User: The target is N-acetylmannosamine kinase: MTLALDIGGTKLAAARVEGGRVLERLEAPTPTHDRGPEAVTRAVLDLLRPLLPGAKALGVAATGGVAEGKVTALNADTLRGWHGYDLRGALRAATGLPTAVINDADAAAWGEATHGAGRGVENFIFVTISTGVGSGLVLGGHLYLSRHGLHAEMGYMRAPNGTPLELVASGGALDRWARERGWEGAREVVRRAAADPAAEAKLAESAALIADKLADLKVMLGLERAVIGGGLGLSAGYIERVRAALGRLDPLYGLEVVPAALGADAGLIGAAGWAERSLND

The starting design is a 66-residue minibinder: MRITIYYAGENPDHSVDDIDDDYLRSIGLDPDDPDVAAQLRAQLEKFREKYGDSDDPPAYTIRIIF

Computed backbone of the complex, before any changes:
């Protein structure tokens, strides 16, 4: 039985995971006044405490760049003061458990690879499109991890105007665009798409930007599938728009695009599974 | 499925919301009805959305046993 943590900028979760299933979950908001590594570590230990009996390992999905169990915040608004913080060491010391730490999108990719829409696929990308754009790569049946912690960052690839993709294609980008028009946010853009040409055009633009990067990655890496998650990514018609944008390209760039299967649990499931795999090797 | 919400703080008077089969029956709902289970999951998701984006960050913990 393996424990998992999902450490996000707004929410912390801890779970007991067995056979790709979450048996028990505790969750709490990320501390708003102190998102520094020591305060967050204390908060996740409080969540873990009821789950510790019978646990054999701990898997951690953390927002940010992860190298050798150390976490660096890539976005100061998400976590503050995280500069190569030895999260793995801190959690091992406090829990006595063998512990593995990977990025949250990498964990979700591994969850989908082992228990979801990536099963049986050697080369695929998981992309989550919600407030931001996150991604993880499975190549040759293995989760791709760089030793310096910067890898599989589709959100930081550049749109044609040189802007990071995340700032123009994400649910957060659509929220901002919608609010400038007097709409409540990206949900209203999705709701209006059938009757409002500007809403449809904006969603199509977002999906086309995602598709352009998928096409490039397909031929660079031999991708067989893209697994799409996130609030915007799973919204009505979004995946169909990605498929349509890919379909306008030469068949060489053809790539199967499917919805992610594990939802909000993908990171927890993947973190637990990765801990079991990597710590038994 | 059992859902417990703990409103943790420094004040000894903690409040807890606890939703299990006995509670559901007490308000006239059948815990074995798949529609009831689906409604509970939907309501929990709405709770997460509301308090996950709140400018008022009360300390709380949600525990779910499946």
């Amino acid at each position: 039985m393996t424990l998992a943590l999902d450490i996000g900028g707004t929410k912390l979760a801890a779970a007991r995971v067995e056979g790709g299933r979450v048996l028990e979950r505790l969750e709490a908001p990320t501390p708003t006044h102190d998102r520094g590594p020591e305060a967050v570590t204390r908060a996740v230990l409080d969540l873990l405490r009821p789950l510790l009996p019978g646990a054999k390992a701990l898997g951690v999905a953390a927002t940010g760049g992860v190298a050798e169990g150390k976490v660096t915040a890539l976005n100061a608004d998400t976590l503050r003061g995280w500069h190569g913080y030895d999260l793995r060491g801190a959690l091992r010391a406090a829990t006595g458990l063998p512990t593995a730490v990977i990025n949250d999108a990498d964990a979700a990719a591994w969850g989908e690879a082992t228990h979801g829409a990536g099963r049986g696929v050697e080369n695929f990308i998981f992309v989550t499109i919600s407030t931001g754009v996150g991604s993880g790569l499975v190549l040759g049946g293995h989760l791709y991890l760089s030793r310096h912690g910067l890898h599989a960052e589709m959100g930081y690839m550049r749109a044609p105007n040189g802007t990071p993709l995340e700032l123009v294609a994400s649910g957060g980008a659509l929220d901002r665009w919608a609010r400038e028009r007097g709409w409540e946010g990206a949900r209203e853009v999705v709701r209006r798409a059938a009757a409002d040409p500007a809403a449809e055009a904006k969603l199509a633009e977002s999906a086309a930007l995602i598709a352009d990067k998928l096409a490039d990655l397909k031929v660079m890496l031999g991708l067989e599938r893209a697994v799409i998650g996130g609030g915007l990514g799973l919204s009505a018609g979004y995946i169909e728009r990605v498929r349509a944008a890919l379909g306008r390209l030469d068949p060489l760039y053809g790539l199967e695009v499917v919805p992610a299967a594990l939802g909000a649990d993908a990171g927890l499931i993947g973190a637990a599974g990765w801990a079991e795999r990597s710590l038994n090797d | 499925m059992r859902i417990t919400i703990y409103y943790a703080g420094e004040n000894p008077d903690h409040s807890v919301d606890d939703i299990d089969d006995d509670y559901l029956r007490s308000i006239g709902l059948d815990p074995d009805d798949p529609d009831v289970a689906a409604q509970l999951r939907a309501q929990l998701e709405k709770f997460r959305e509301k308090y996950g984006d709140s400018d008022d960050p009360p300390a709380y913990t949600i525990r779910i046993i499946f």

How does it sit on the target?

Expert: The model cannot place it with any confidence. Every structure here is computed, and each verdict on binding reflects a predicted interface rather than a measurement.

User: The first step makes the binder substitutions E10→N, H14→Y and T61→V. What happens?

Expert: Predicted binding is improved, and this becomes the running best. The binder now has a defined pose. V61, on its second strand, rests against target L26 and L47, a greasy patch suited to valine. In a loop, Y14 lies against target P29 and T32 and hydrogen-bonds to the T30 backbone, while N10 grazes target D46. No single substitution can take the credit.

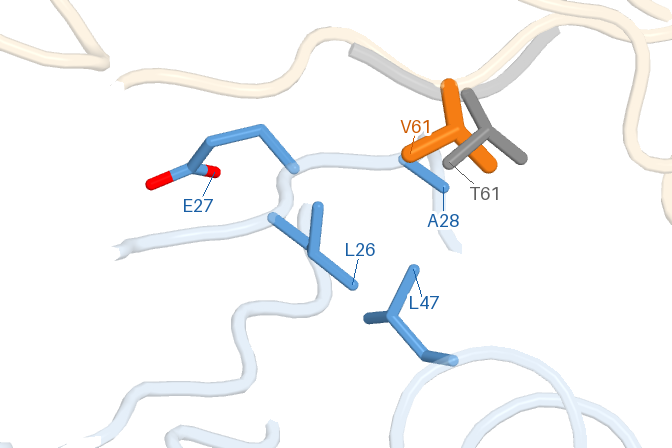
T61→V near target L26, E27, A28 and L47, with the old side chain gray, the new one orange and target residues blue. Throughout, dashed lines are the polar contacts of just the one model drawn; the text follows the consensus of the predictions, so the two can differ.

User: What about I64→Y, on that same strand?

Expert: The variant is a far poorer predicted binder. I64 forms a backbone hydrogen bond with target R25, but with tyrosine there is no reliable pose. The larger ring may not fit where the strands pair.

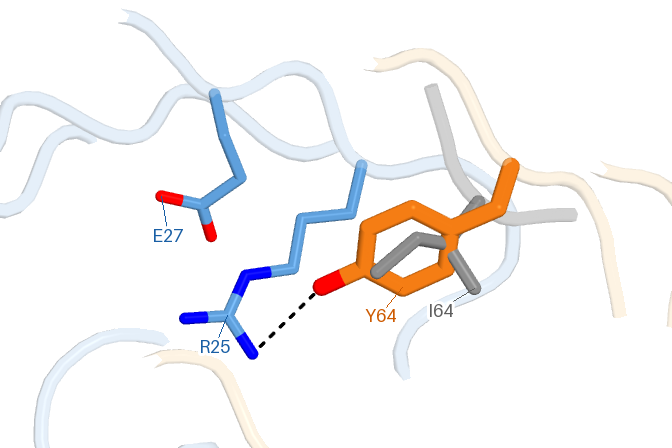
I64→Y beside target R25 and E27.

User: And G9→D with A59→S?

Expert: The pair outperforms the running best in silico and is carried forward. Both are loop positions that had no lasting contact with the target. S59 still has none, and D9 only brushes target D46, so the contacts do not explain the gain.

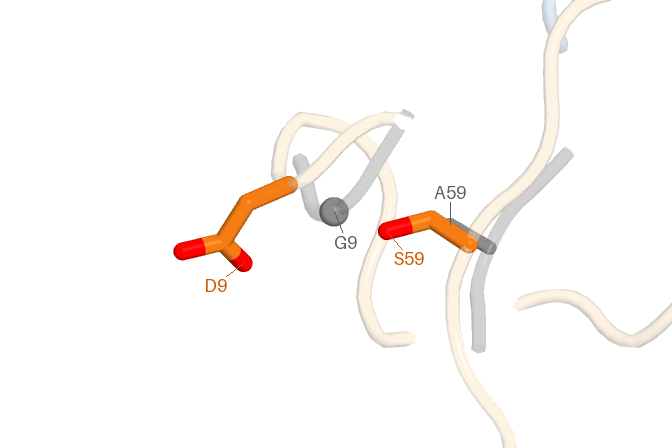
G9→D and A59→S, with no target residue close enough to be drawn.

User: How do D13→S and Y14→V fare?

Expert: They are expected to reduce affinity. Binder D13 hydrogen-bonds to target T32 and H33, including their backbones, whereas serine hardly reaches them. V14 keeps the contact with target P29 but loses T32. Both shorter side chains plausibly loosen the loop's hold.

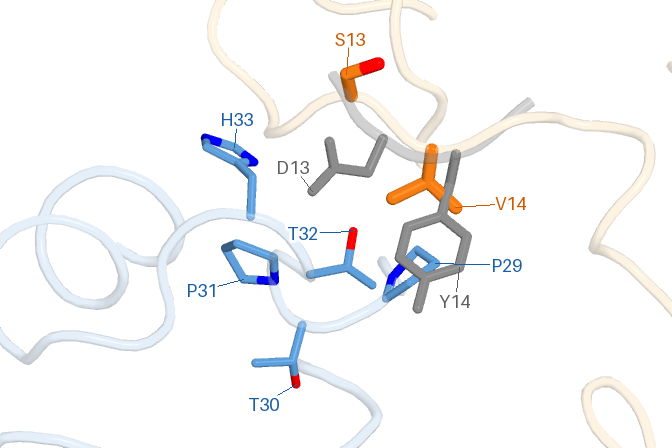
D13→S and Y14→V facing target P29 through H33.

User: Suppose Y14→F, Y23→F and F66→R come together.

Expert: Predicted binding is sharply reduced. F14 packs as tyrosine did, and F23, in the first helix, trades several faint contacts for packing on target K11. At the binder's tail, R66 keeps the backbone bond to target L23 and gains a salt bridge to D265, but gives up the ring's contacts with V22 and R25.

Elsewhere, binder I64 gains packing on target R25 and binder D13 loses several hydrogen bonds. The blame cannot be divided, but the new salt bridge does not rescue the set.

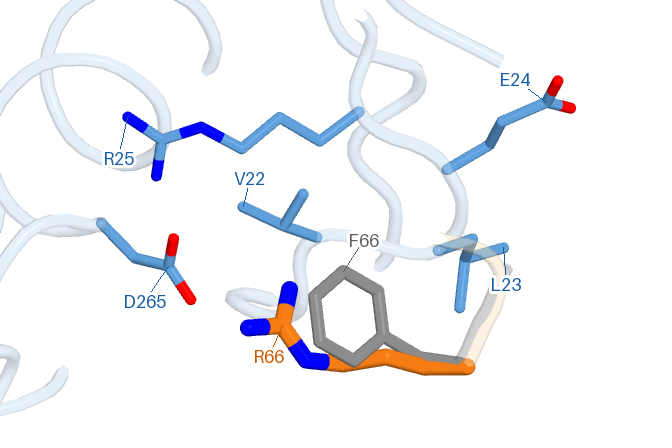
F66→R with target V22 through R25 and D265.

User: What do P12→G and Y23→N do?

Expert: By the model, this design is much less likely to bind, and its placement becomes uncertain. Binder P12 rested on target H33, and Y23 lightly touched target K11 and E27 through P29. Glycine may make the loop too flexible, or asparagine may be too small to replace the ring.

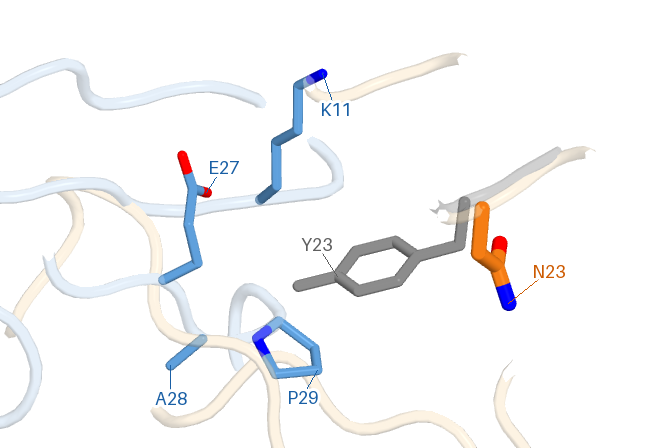
Y23→N near target K11, E27, A28 and P29, with the variant laid onto the earlier design's pose.

User: And I27→W alone?

Expert: It underperforms badly in silico. This helix residue nestles against target K11 and E27, and its backbone hydrogen-bonds to target R25. With tryptophan no dependable pose remains, which suggests too little room for so bulky a group.

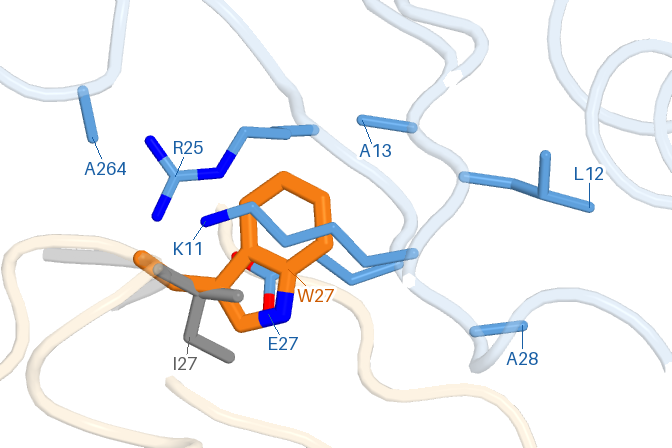
I27→W among target K11, L12, A13, R25, E27, A28 and A264.

User: How about Y60→K?

Expert: Expected affinity falls steeply. Y60, on the second strand, lies against target P29, and the lysine variant has no settled pose. Aromatic rings pair well with proline, and a flexible, charged chain probably cannot supply that flat surface.

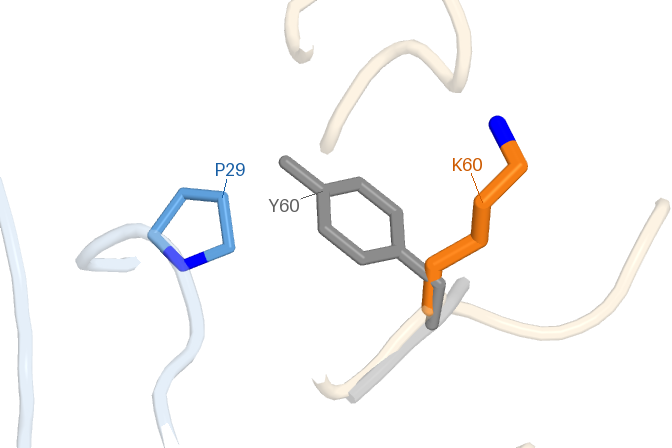
Y60→K next to target P29.

User: What follows from Y6→E?

Expert: It gives a better predicted binder, which becomes the running best. Y6, on the first strand, only skimmed target L26 and P50, and E6 makes no persistent contact. The changes appear in the neighboring loop: binder A8 now packs on target D46, the backbone of binder D9 hydrogen-bonds to D46, and binder N10 meets target R42. Binder D13 lets go of target H33. The benefit seems indirect, perhaps from the loop settling against the target helix.

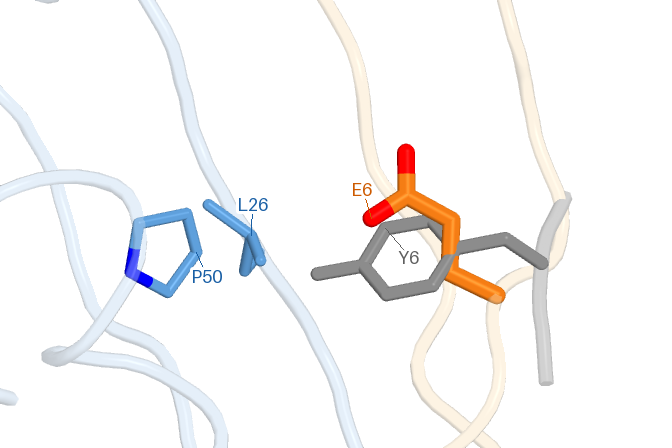
Y6→E near target L26 and P50.

User: Then N11→D with D13→V?

Expert: Predicted binding is reduced. Binder N11 hydrogen-bonds to the backbone of target P29 and touches P31; aspartate, which lacks the amide donor, does neither. V13 still leans on target T32 but cannot make D13's hydrogen bonds to it or the salt bridge to target R35. Binder A8 and D9 also lose target D46.

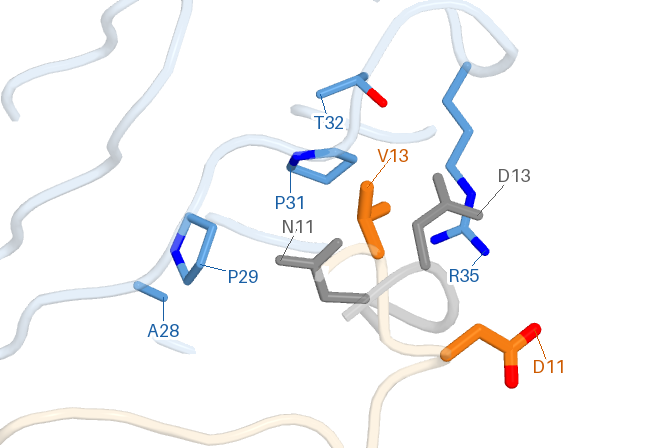
N11→D and D13→V with target A28, P29, P31, T32 and R35.

User: What of D13→E, R63→D and I65→R?

Expert: Together they are expected to reduce affinity greatly. E13 hydrogen-bonds to target T32 and H33 but lacks the bridge to R35. On the strand, D63 replaces a salt bridge to target E24 with a nearby like charge, although R65 adds a bridge to E24 where isoleucine only packed. Loop contacts with target R42 and D46 also disappear. Repulsion is a plausible contributor, but it is not isolated here.

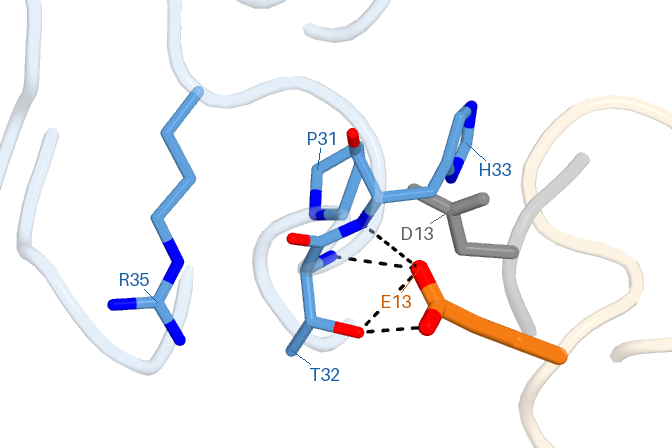
D13→E near target P31, T32, H33 and R35.

User: And the combination N11→L, D13→Y and I65→D?

Expert: It makes a much poorer predicted binder. L11 abandons the bond to target P29 and lies on A43 and D46 instead. Y13 holds none of the aspartate's contacts, and D65 puts negative charge beside target E24. Binder P12 picks up target P31, but binder A8 and D9 lose target D46. Lost polar contacts and repulsion may both matter.

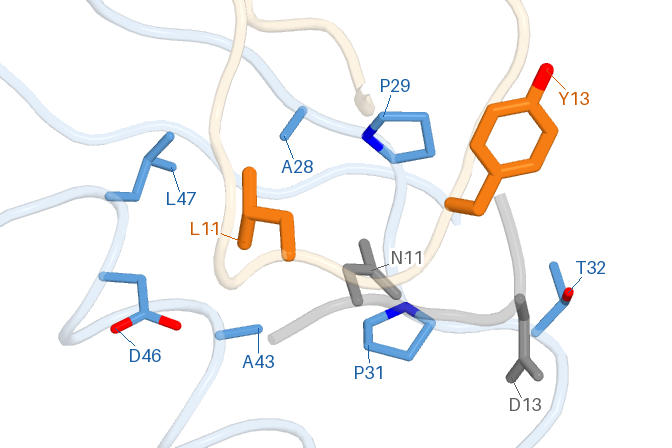
N11→L and D13→Y with target A28, P29, P31, T32, A43, D46 and L47.

User: What does R63→F do by itself?

Expert: The model finds binding far less likely. Phenylalanine keeps the arginine's packing on target L26 and also touches E24, but it cannot form the salt bridge. Binder A8 and D9 lose target D46 as well. Packing alone seems insufficient beside this carboxylate.

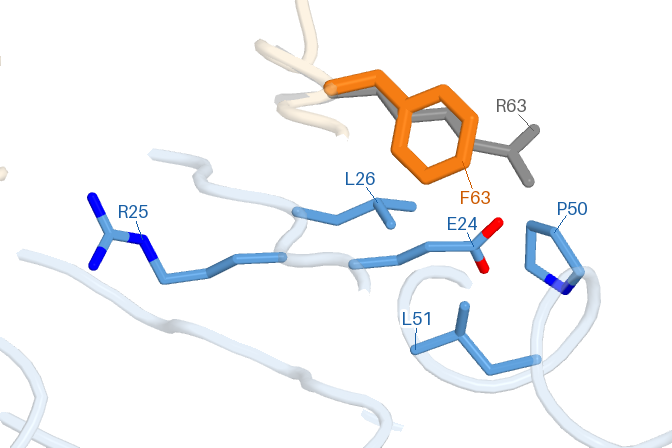
R63→F near target E24, R25, L26, P50 and L51.

User: How does A8→V with F66→V compare?

Expert: It underperforms the running best by a wide margin in silico. V8 loses alanine's contact with target D46, and binder D9 and N10 lose contacts with the same helix, though binder D13 regains a bond to target H33. V66 retains the backbone bond to target L23 but not the ring's packing on V22, L23 and R25. Either substitution could be responsible.

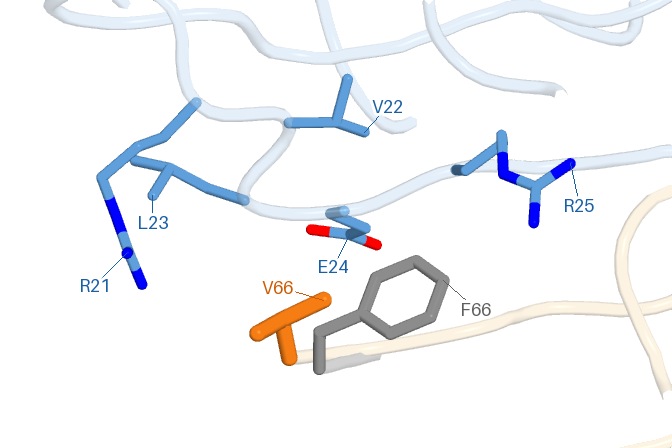
F66→V beside target R21 through R25.

User: What about Y23→R?

Expert: Affinity is expected to drop. In the running best, binder Y23 hydrogen-bonds to the backbone of target A28 and covers A28 and P29. Arginine only glances off target K11 and P29, and binder A8 and D9 again lose target D46. Tyrosine's combination of ring and hydroxyl probably suits this spot.

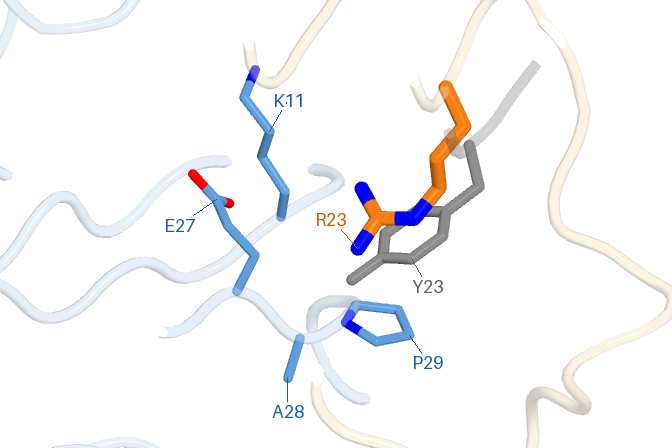
Y23→R near target K11, E27, A28 and P29.

User: And R63→H?

Expert: Predicted binding is essentially unchanged, so the running best stays. Histidine packs on target L26 and replaces the salt bridge to E24 with a hydrogen bond, while binder Y23 loses its bond to target A28 and its contact with P29. Set beside the phenylalanine result, this suggests that E24 needs a polar partner, though not necessarily a charged one.

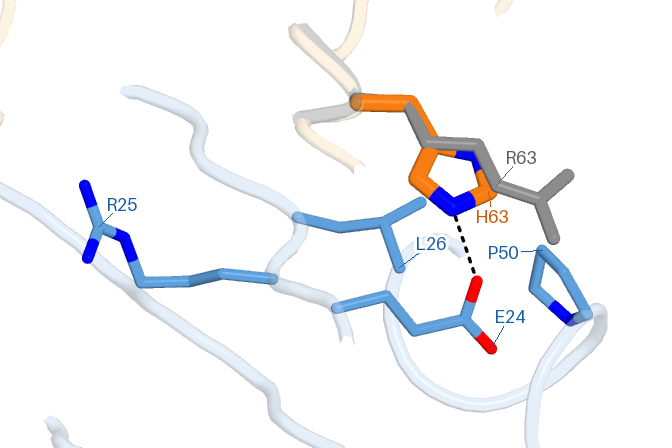
R63→H near target E24, R25, L26 and P50.

User: Which design is best overall?

Expert: The one carrying Y6→E, G9→D, E10→N, H14→Y, A59→S and T61→V: MRITIEYADNNPDYSVDDIDDDYLRSIGLDPDDPDVAAQLRAQLEKFREKYGDSDDPPSYVIRIIF

It is a far better predicted binder than the start, with a confidently modelled interface.

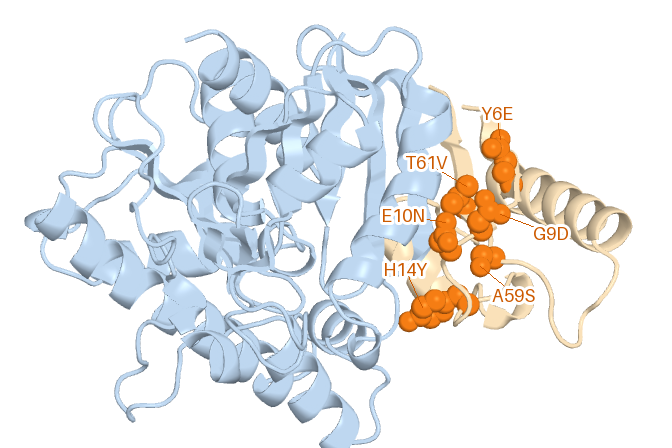
The whole final complex, with the target pale blue, the binder pale orange and side chains that differ from the start as orange spheres.

User: So what does this target want from a binder?

Expert: The predictions favor extending its sheet, with the backbones of binder I62, I64 and F66 pairing with target E27, R25 and L23. Along that edge they favor valine at binder position 61 against target L26 and L47, arginine or histidine at 63 for target E24, and phenylalanine at 66 over target V22 and R25. Binder tyrosines at 14, 23 and 60 surround target P29.

In the binder's loop, the favored residues are mostly small or polar: A8, D9 and N10 against the target helix around D46, N11 bonding to the backbone of target P29, and D13 engaging target T32 and R35. Several of these preferences rest only on grouped substitutions.

The predictions argue against large aromatics at binder positions 27 and 64, long positive side chains at 23 and 60, and a purely hydrophobic ring at 63. More tentatively, they disfavor acids facing target E24 and changes that pull the loop away from target D46.